Client: The target is a group I intron-associated PD-(D/E)XK endonuclease from Staphylococcaceae: MAHESTLTGGVSEHLATAMLLSNGFSVFHAAVPEVYDLIVVGKDDDGDNVVFTVQVKTVKIRSDREGQVVIKGANSNGVPYSRKDVDYIFGVHLDSNTGYLIPNNEQSEYWAMDFETARTKWTEYSL

The starting nanobody, numbered sequentially, is: QVQLVESGGGLVQPGRSLRLSCAASGYTILILYMAWYRQAPGKQRELVASINAQGRTNYADSVKGRFTISRDNGKNTVYLQMNSLKPEDTAVYYCNVNDTDYWGQGTQVTVSS

A model of the two together, with the target as the first chain:
């Protein structure tokens, strides 16, 4: 039986995949462990194909920070993902089935004061 | 490689309007967030307005109802329509893309009676 944290991460990856697919992206999972979880194909504003890498994270609500919406931008060792490897972070909020696509700016975390700010600051997707 | 070119600034009287534009180039991935910041002499750079890829906007309280941010489809260009300008709006205006640390030269807006 997989560890509970591994199952939660797997749920987030599959939800992110579903959210991206339902919004017209093509989504590819890595066959082996990679720095990123997904390769995504979409269209830019000119209608040209764009291919980008995505790391999926589960959104945390920080009660110790007045309910801030927080998405990690770093690996388990606290090292921020390099833009050479990861183009975007996709944060999944499991309780609402809502996802946020965030450009990777090589920060250890990304946060918003509340969900209203989050949907304005980041790109929101839902099922 | 990434270039941000702000334009449309100038000297205007209070109560007049200006339209700023910013062309972003050199991006090879999706532009998800565009914003205008401003910085007056001796002050910190502050967010004025932002717009995400889905058209959701946010405004500083000091400019709500007077300024409108918009994006041009397919041209990676963001605009700031600035109506009812006040002397307090005097600053260098910078655009920002994807919340990065990269900043262009900005465009000066001066509102004086």
């Amino acid at each position: 039986m997989a560890h509970e944290s591994t199952l939660t991460g797997g749920v987030s990856e599959h939800l992110a995949t579903a959210m991206l697919l339902s919004n017209g992206f093509s989504v590819f999972h890595a066959a082996v462990p990679e720095v990123y979880d997904l390769i995504v194909v979409g269209k830019d504003d000119d209608g040209d194909n764009v291919v980008f890498t995505v790391q999926v994270k589960t959104v945390k609500i920080r009660s110790d920070r007045e309910g801030q919406v927080v998405i990690k931008g770093a690996n388990s060792n606290g090292v921020p993902y390099s833009r050479k490897d990861v183009d975007y972070i996709f944060g999944v909020h499991l309780d609402s089935n809502t996802g946020y696509l965030i450009p990777n700016n090589e920060q250890s975390e990304y946060w918003a004061m509340d969900f209203e700010t989050a949907r304005t600051k980041w790109t929101e997707y839902s099922l | 490689q990434v270039q941000l070119v702000e334009s449309g600034g100038g000297l205007v009287q209070p109560g007049r309007s200006l339209r700023l534009s910013c062309a972003a180039s050199g991006y090879t991935i999706l532009i998800l967030y565009m914003a205008w910041y401003r910085q007056a002499p001796g002050k910190q750079r502050e967010l004025v307005a932002s717009i995400n890829a889905q058209g959701r906007t946010n405004y500083a309280d000091s400019v709500k109802g007077r300024f409108t941010i918009s994006r041009d489809n397919g041209k990676n260009t963001v605009y700031l329509q600035m109506n009812s300008l006040k002397p307090e709006d005097t600053a260098v205006y910078y655009c920002n893309v994807n919340d990065t640390d990269y900043w262009g030269q900005g465009t000066q807006v001066t509102v004086s009676s």

Consultant: Every structure and effect here comes from a model's assessment of the interface, not from measurement.

Client: How do D99S and T100Q, in CDR3, affect the thermodynamic favourability of binding?

Consultant: Predicted favourability falls sharply. The binder's Asp99 has a backbone hydrogen bond to target Asn105, which Thr100 only grazes. The variant has no reliable placement, and either mutation could be responsible.

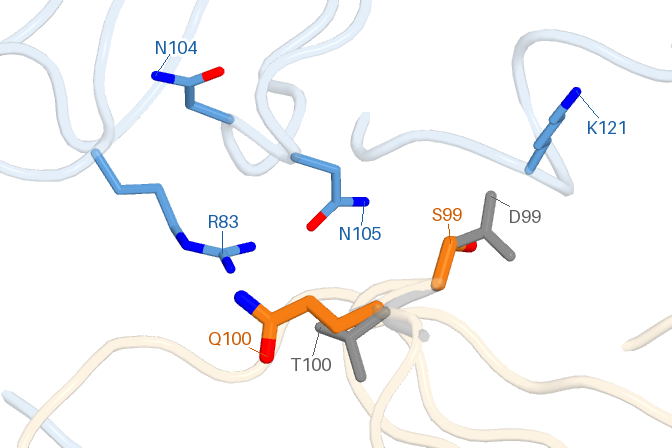
D99S and T100Q overlaid on the earlier pose near target Asn105 and Lys121, with old side chains gray, new ones orange and target residues blue. Throughout, dashed lines are the polar contacts of just the one model drawn; the description keeps to bonds found in a majority of the models.

Client: Tell me if N52D with D99P compromises binding.

Consultant: Yes, severely, the model predicts. In CDR2, Asn52 hydrogen-bonds to the backbone of target Arg119 and Trp122. Aspartate lacks its donor group and proline lacks a backbone NH, so either might explain why no dependable pose emerges.

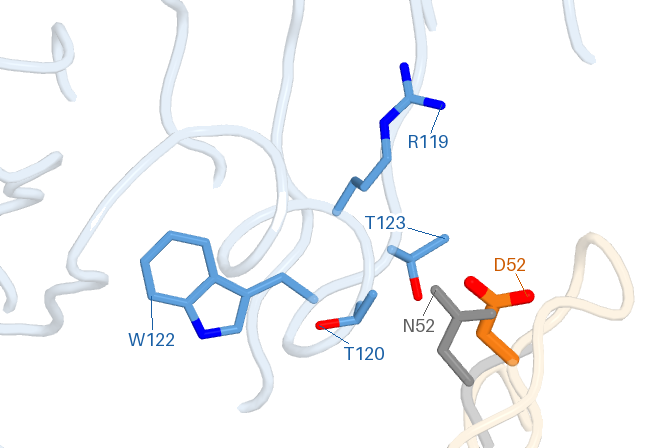
N52D beside target Arg119, Thr120 and Trp122.

Client: Does the L30R variant, in CDR1, gain or lose affinity?

Consultant: It loses much of its predicted affinity. Leu30 rests against target Asp44, Val50 and Phe52, with a backbone hydrogen bond to Tyr88. The model cannot place the variant reliably; a long, charged side chain probably suits this largely hydrophobic patch poorly.

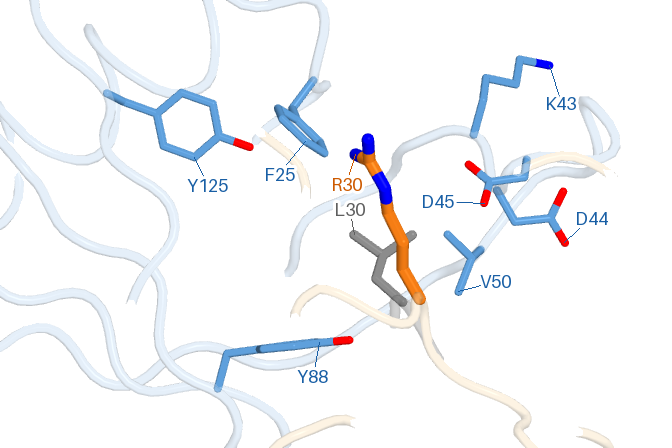
L30R overlaid on the earlier pose near target Asp44, Val50 and Tyr88.

Client: What do I29T and L32E do to favourability?

Consultant: It drops steeply in the prediction. Both CDR1 residues touch target Tyr88, and Leu32 also meets target Leu101 and Pro103. The pose becomes uncertain. Burying a carboxylate there could be costly, but the mutations are not separated.

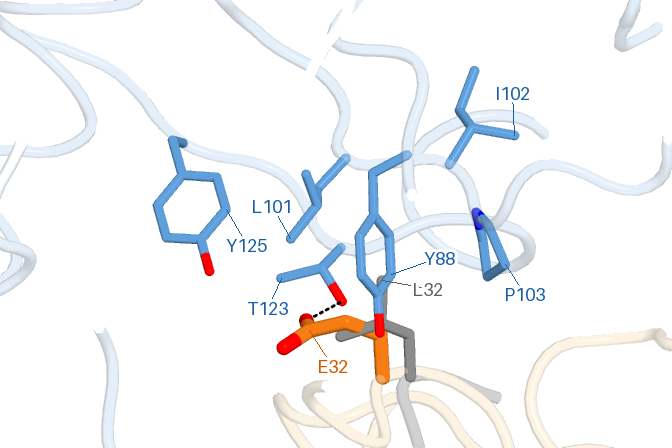
L32E among target Tyr88, Leu101 and Pro103.

Client: Do I29V and Q54L compromise binding?

Consultant: Yes, predicted binding is far weaker, with no settled pose. Valine shortens the side chain facing target Tyr88. In CDR2, Gln54 lies against target Thr123 and hydrogen-bonds to the Glu124 backbone, which leucine's side chain cannot do. Either change may matter.

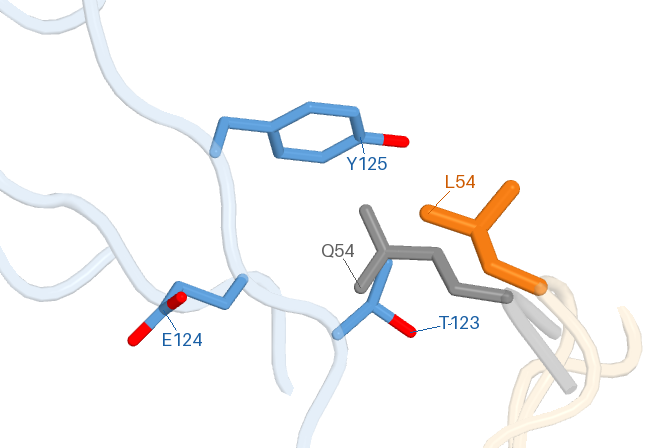
Q54L overlaid on the earlier pose near target Thr123 and Glu124.

Client: Is affinity gained or lost with L32Y and N98V?

Consultant: A large loss is predicted. Leu32 and CDR3's Asn98 both contact target Pro103, and Asn98's backbone bonds to target Asn105. A bulky ring or a branched valine might crowd this area, though no trustworthy pose shows how.

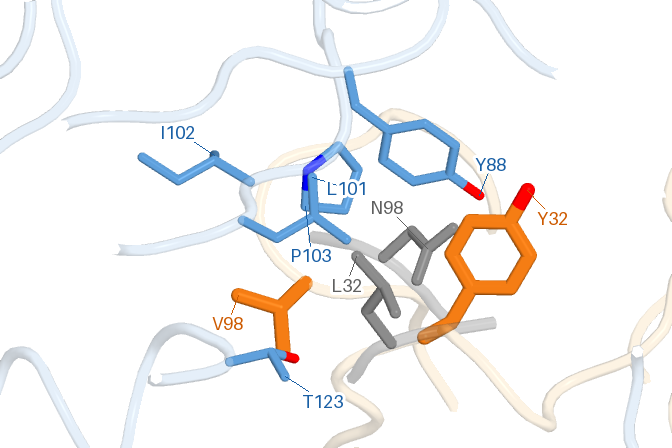
L32Y and N98V overlaid on the earlier pose around target Tyr88 and Pro103.

Client: How does favourability respond to I29F with Q54R?

Consultant: It goes down in the model, plainly though less steeply. Larger side chains replace those meeting target Tyr88, Thr123 and Glu124. The placement is unreliable, so the contacts offer no explanation.

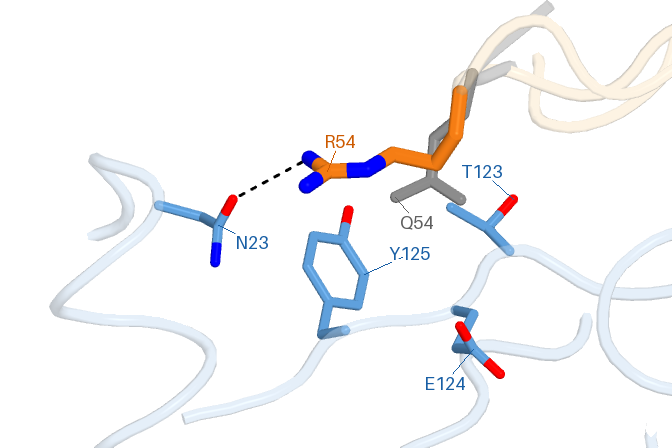
Q54R near target Thr123 and Glu124.

Client: Tell me if I29K compromises binding.

Consultant: It doesn't; it greatly strengthens predicted binding. Ile29 only leans on target Tyr88. Lysine keeps that contact, forms a salt bridge with target Asp87 and hydrogen-bonds to the Val51 backbone. Its carbon chain apparently preserves the packing while its amine reaches polar partners. This becomes the running best.

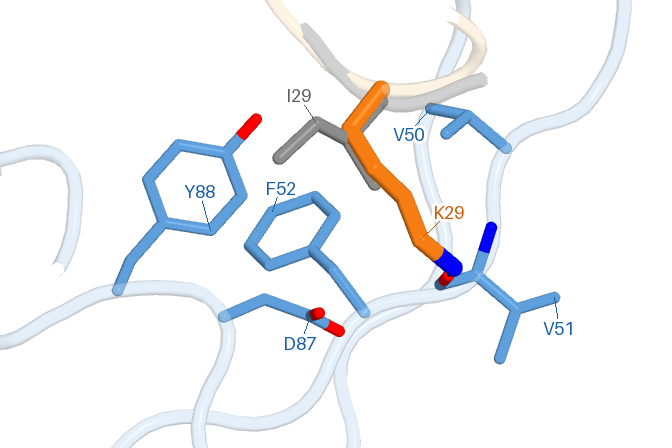
I29K with target Val51, Asp87 and Tyr88.

Client: On that background, does N98T gain or lose affinity?

Consultant: It loses heavily in the prediction. Asn98's contacts with target Pro103 and Asn105 give way to an uncertain pose. The bond to Asn105 uses the binder's backbone, so threonine's branching may be disturbing the loop's shape.

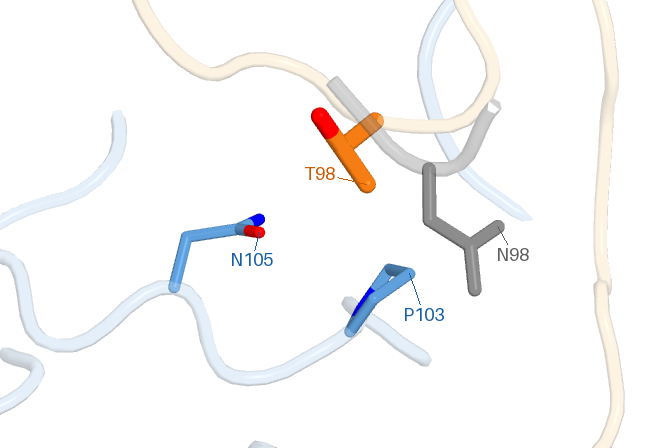
N98T beside target Pro103 and Asn105.

Client: How do N98G and D99N affect favourability?

Consultant: The computed value goes far down, without a credible pose. Both original residues bond through their backbones to target Asn105. Glycine removes the side chain beside target Pro103 and may loosen the loop, but Asp99's lost charge could also contribute.

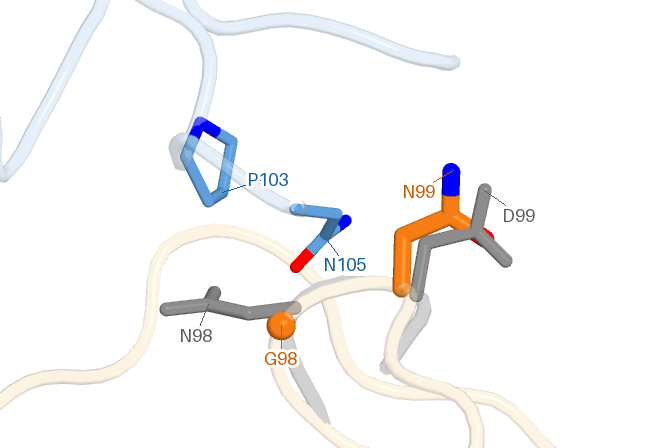
N98G and D99N overlaid on the earlier pose near target Pro103 and Asn105.

Client: Do T28I in CDR1 and D101E in CDR3 compromise binding?

Consultant: No, they strengthen it in the model. Thr28 only brushes target Val50, and neither Ile28 nor the original Asp101 holds a lasting contact. The binder's Glu101 forms a salt bridge with target Arg83, plausibly through its longer reach. Lys29 also gains target Val50 and Phe52, while Leu30 leaves Asp44. Neither mutation is isolated, and both join the running best.

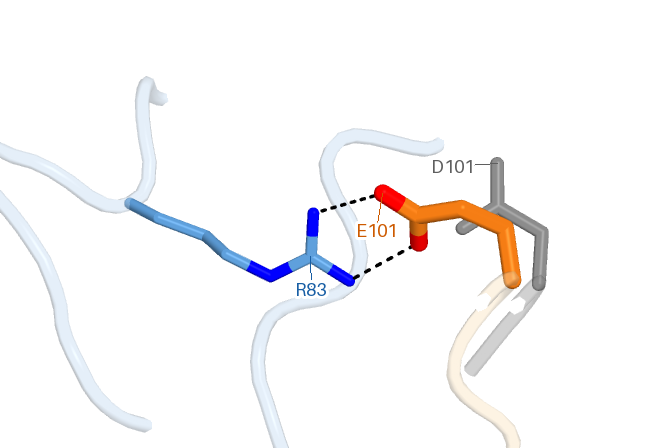
D101E with target Arg83.

Client: Does the N98D variant gain or lose affinity?

Consultant: Neither; predicted affinity is about unchanged. Aspartate keeps the contact with target Pro103 and the backbone bond to Asn105. It resembles asparagine closely, suggesting that shape matters more here than charge. The running best retains Asn98.

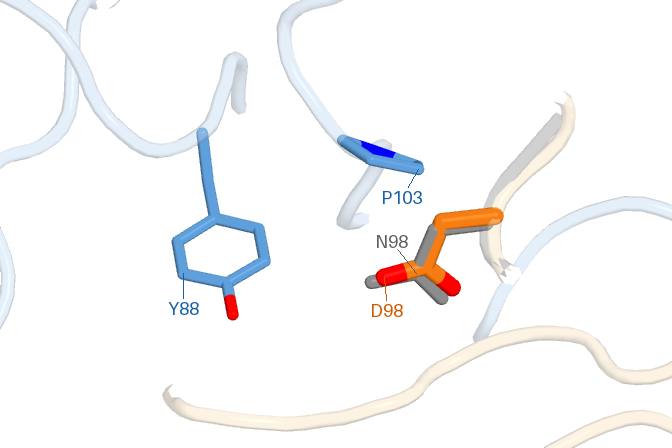
N98D near target Tyr88 and Pro103.

Client: What happens to favourability with L32G and D99E?

Consultant: It is predicted to plunge. Leu32 nestles among target Tyr88, Leu101, Ile102 and Pro103, whereas glycine merely skims Thr123. Glu99 keeps the bond to target Asn105 and adds a salt bridge with Lys121. Elsewhere, Lys29 loses target Val50 and Phe52, and Asn52 loses a bond to target Thr120's backbone. Lost hydrophobic packing is the likelier cause, though it is not isolated.

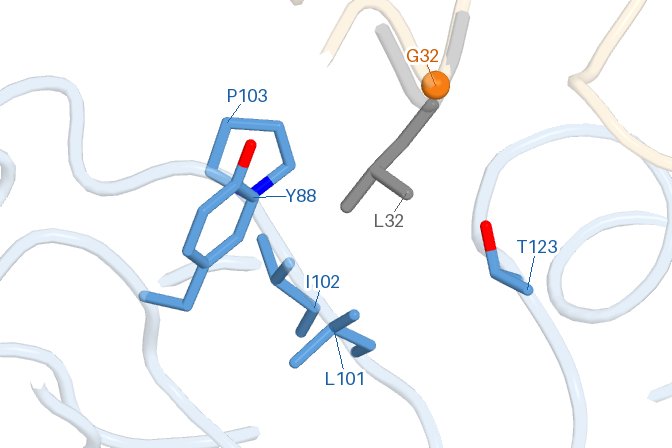
L32G among target Tyr88, Leu101, Ile102 and Pro103.

Client: Tell me if L30V compromises binding.

Consultant: Yes, modelled binding is plainly weaker. Leu30 lies against target Val50, Phe52 and Tyr88; valine keeps only the Phe52 contact and the backbone bond to Tyr88. The binder's Ile31 gains contact and a backbone hydrogen bond with target Asp45, evidently without compensating. Alongside L30R, this suggests the site favors leucine's length and nonpolar character together.

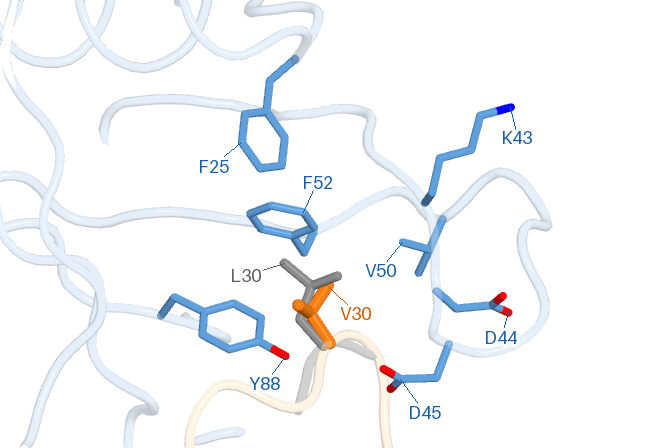
L30V near target Val50, Phe52 and Tyr88.

Client: Is affinity gained or lost with Y33L, in CDR1, and Q54N?

Consultant: It gains predicted affinity. Tyr33 presses against target Lys121, while leucine scarcely reaches it or Thr120. Asn54 keeps the Thr123 contact and the bond to Glu124's backbone, and now also rests against Glu124. The binder's Ala53 meets target Thr123, Leu32's backbone bonds to that residue, and Leu30 regains Asp44. The smaller side chains may let the loops sit closer, though credit cannot be divided. Both enter the running best.

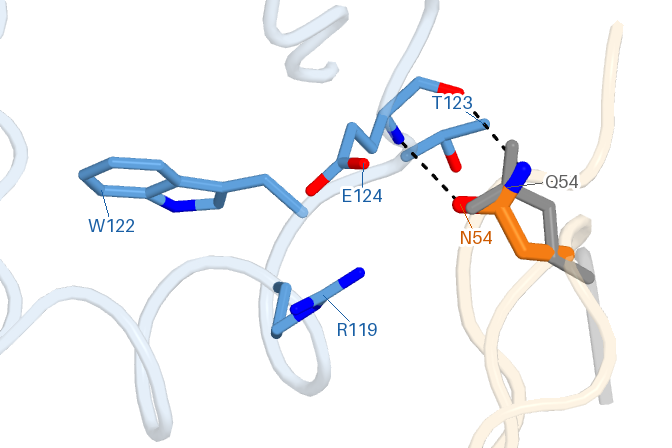
Q54N beside target Thr123 and Glu124.

Client: How is favourability affected by L33Y with N98G?

Consultant: The model has it falling sharply, with no clear pose. Tyrosine returns in place of Leu33's faint contact with target Thr120 and Lys121, and glycine strips the side chain beside target Pro103. Earlier running bests tolerate Tyr33, so glycine is the stronger suspect, though it never appears alone.

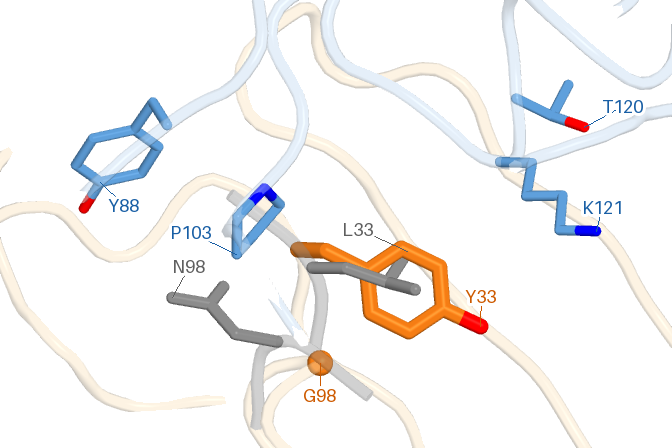
L33Y and N98G overlaid on the earlier pose near target Pro103, Thr120 and Lys121.

Client: Which design is best overall?

Consultant: The one carrying T28I, I29K, Y33L, Q54N and D101E, with a confidently modelled interface and far better predicted binding than the start: QVQLVESGGGLVQPGRSLRLSCAASGYIKLILLMAWYRQAPGKQRELVASINANGRTNYADSVKGRFTISRDNGKNTVYLQMNSLKPEDTAVYYCNVNDTEYWGQGTQVTVSS

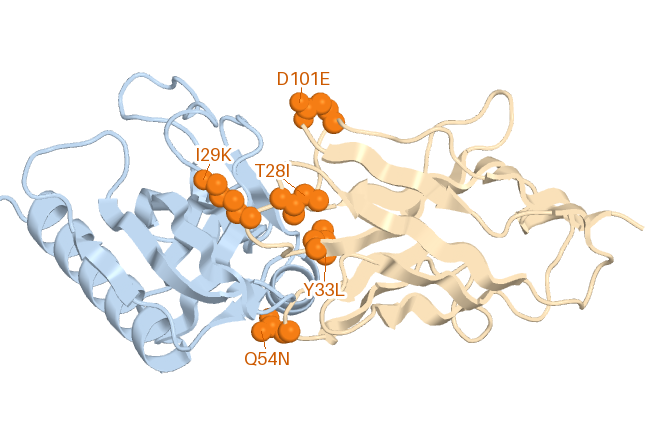
The final complex, with the target pale blue, the binder pale orange and the changed side chains as orange spheres.

Client: What does this target want from a binder?

Consultant: The predictions favor a CDR1 gripping the surface around target Tyr88: lysine at 29 to reach Asp87, leucine at 30 against Phe25 and Phe52, and leucine at 32 against Leu101, Ile102 and Pro103.

In CDR2, they favor small hydrogen-bonding side chains, Asn52 and Asn54, addressing the target backbone between Arg119 and Glu124, with Asn54 supported only alongside Leu33. CDR3 fares best with asparagine or aspartate at 98, and with the backbones of 98 and 99 bonding to target Asn105. Around these, the modelled salt bridges join binder Glu101 to target Arg83, binder Arg56 to target Glu124, and framework Arg71 to target Asp45.

The predictions argue against arginine or valine at 30 and threonine at 98. Less certainly, because those mutations come in pairs, they discourage replacing Leu32, Asn52 or Asp99, or putting glycine or valine at 98. A new salt bridge is not expected to rescue a design that gives up its hydrophobic packing.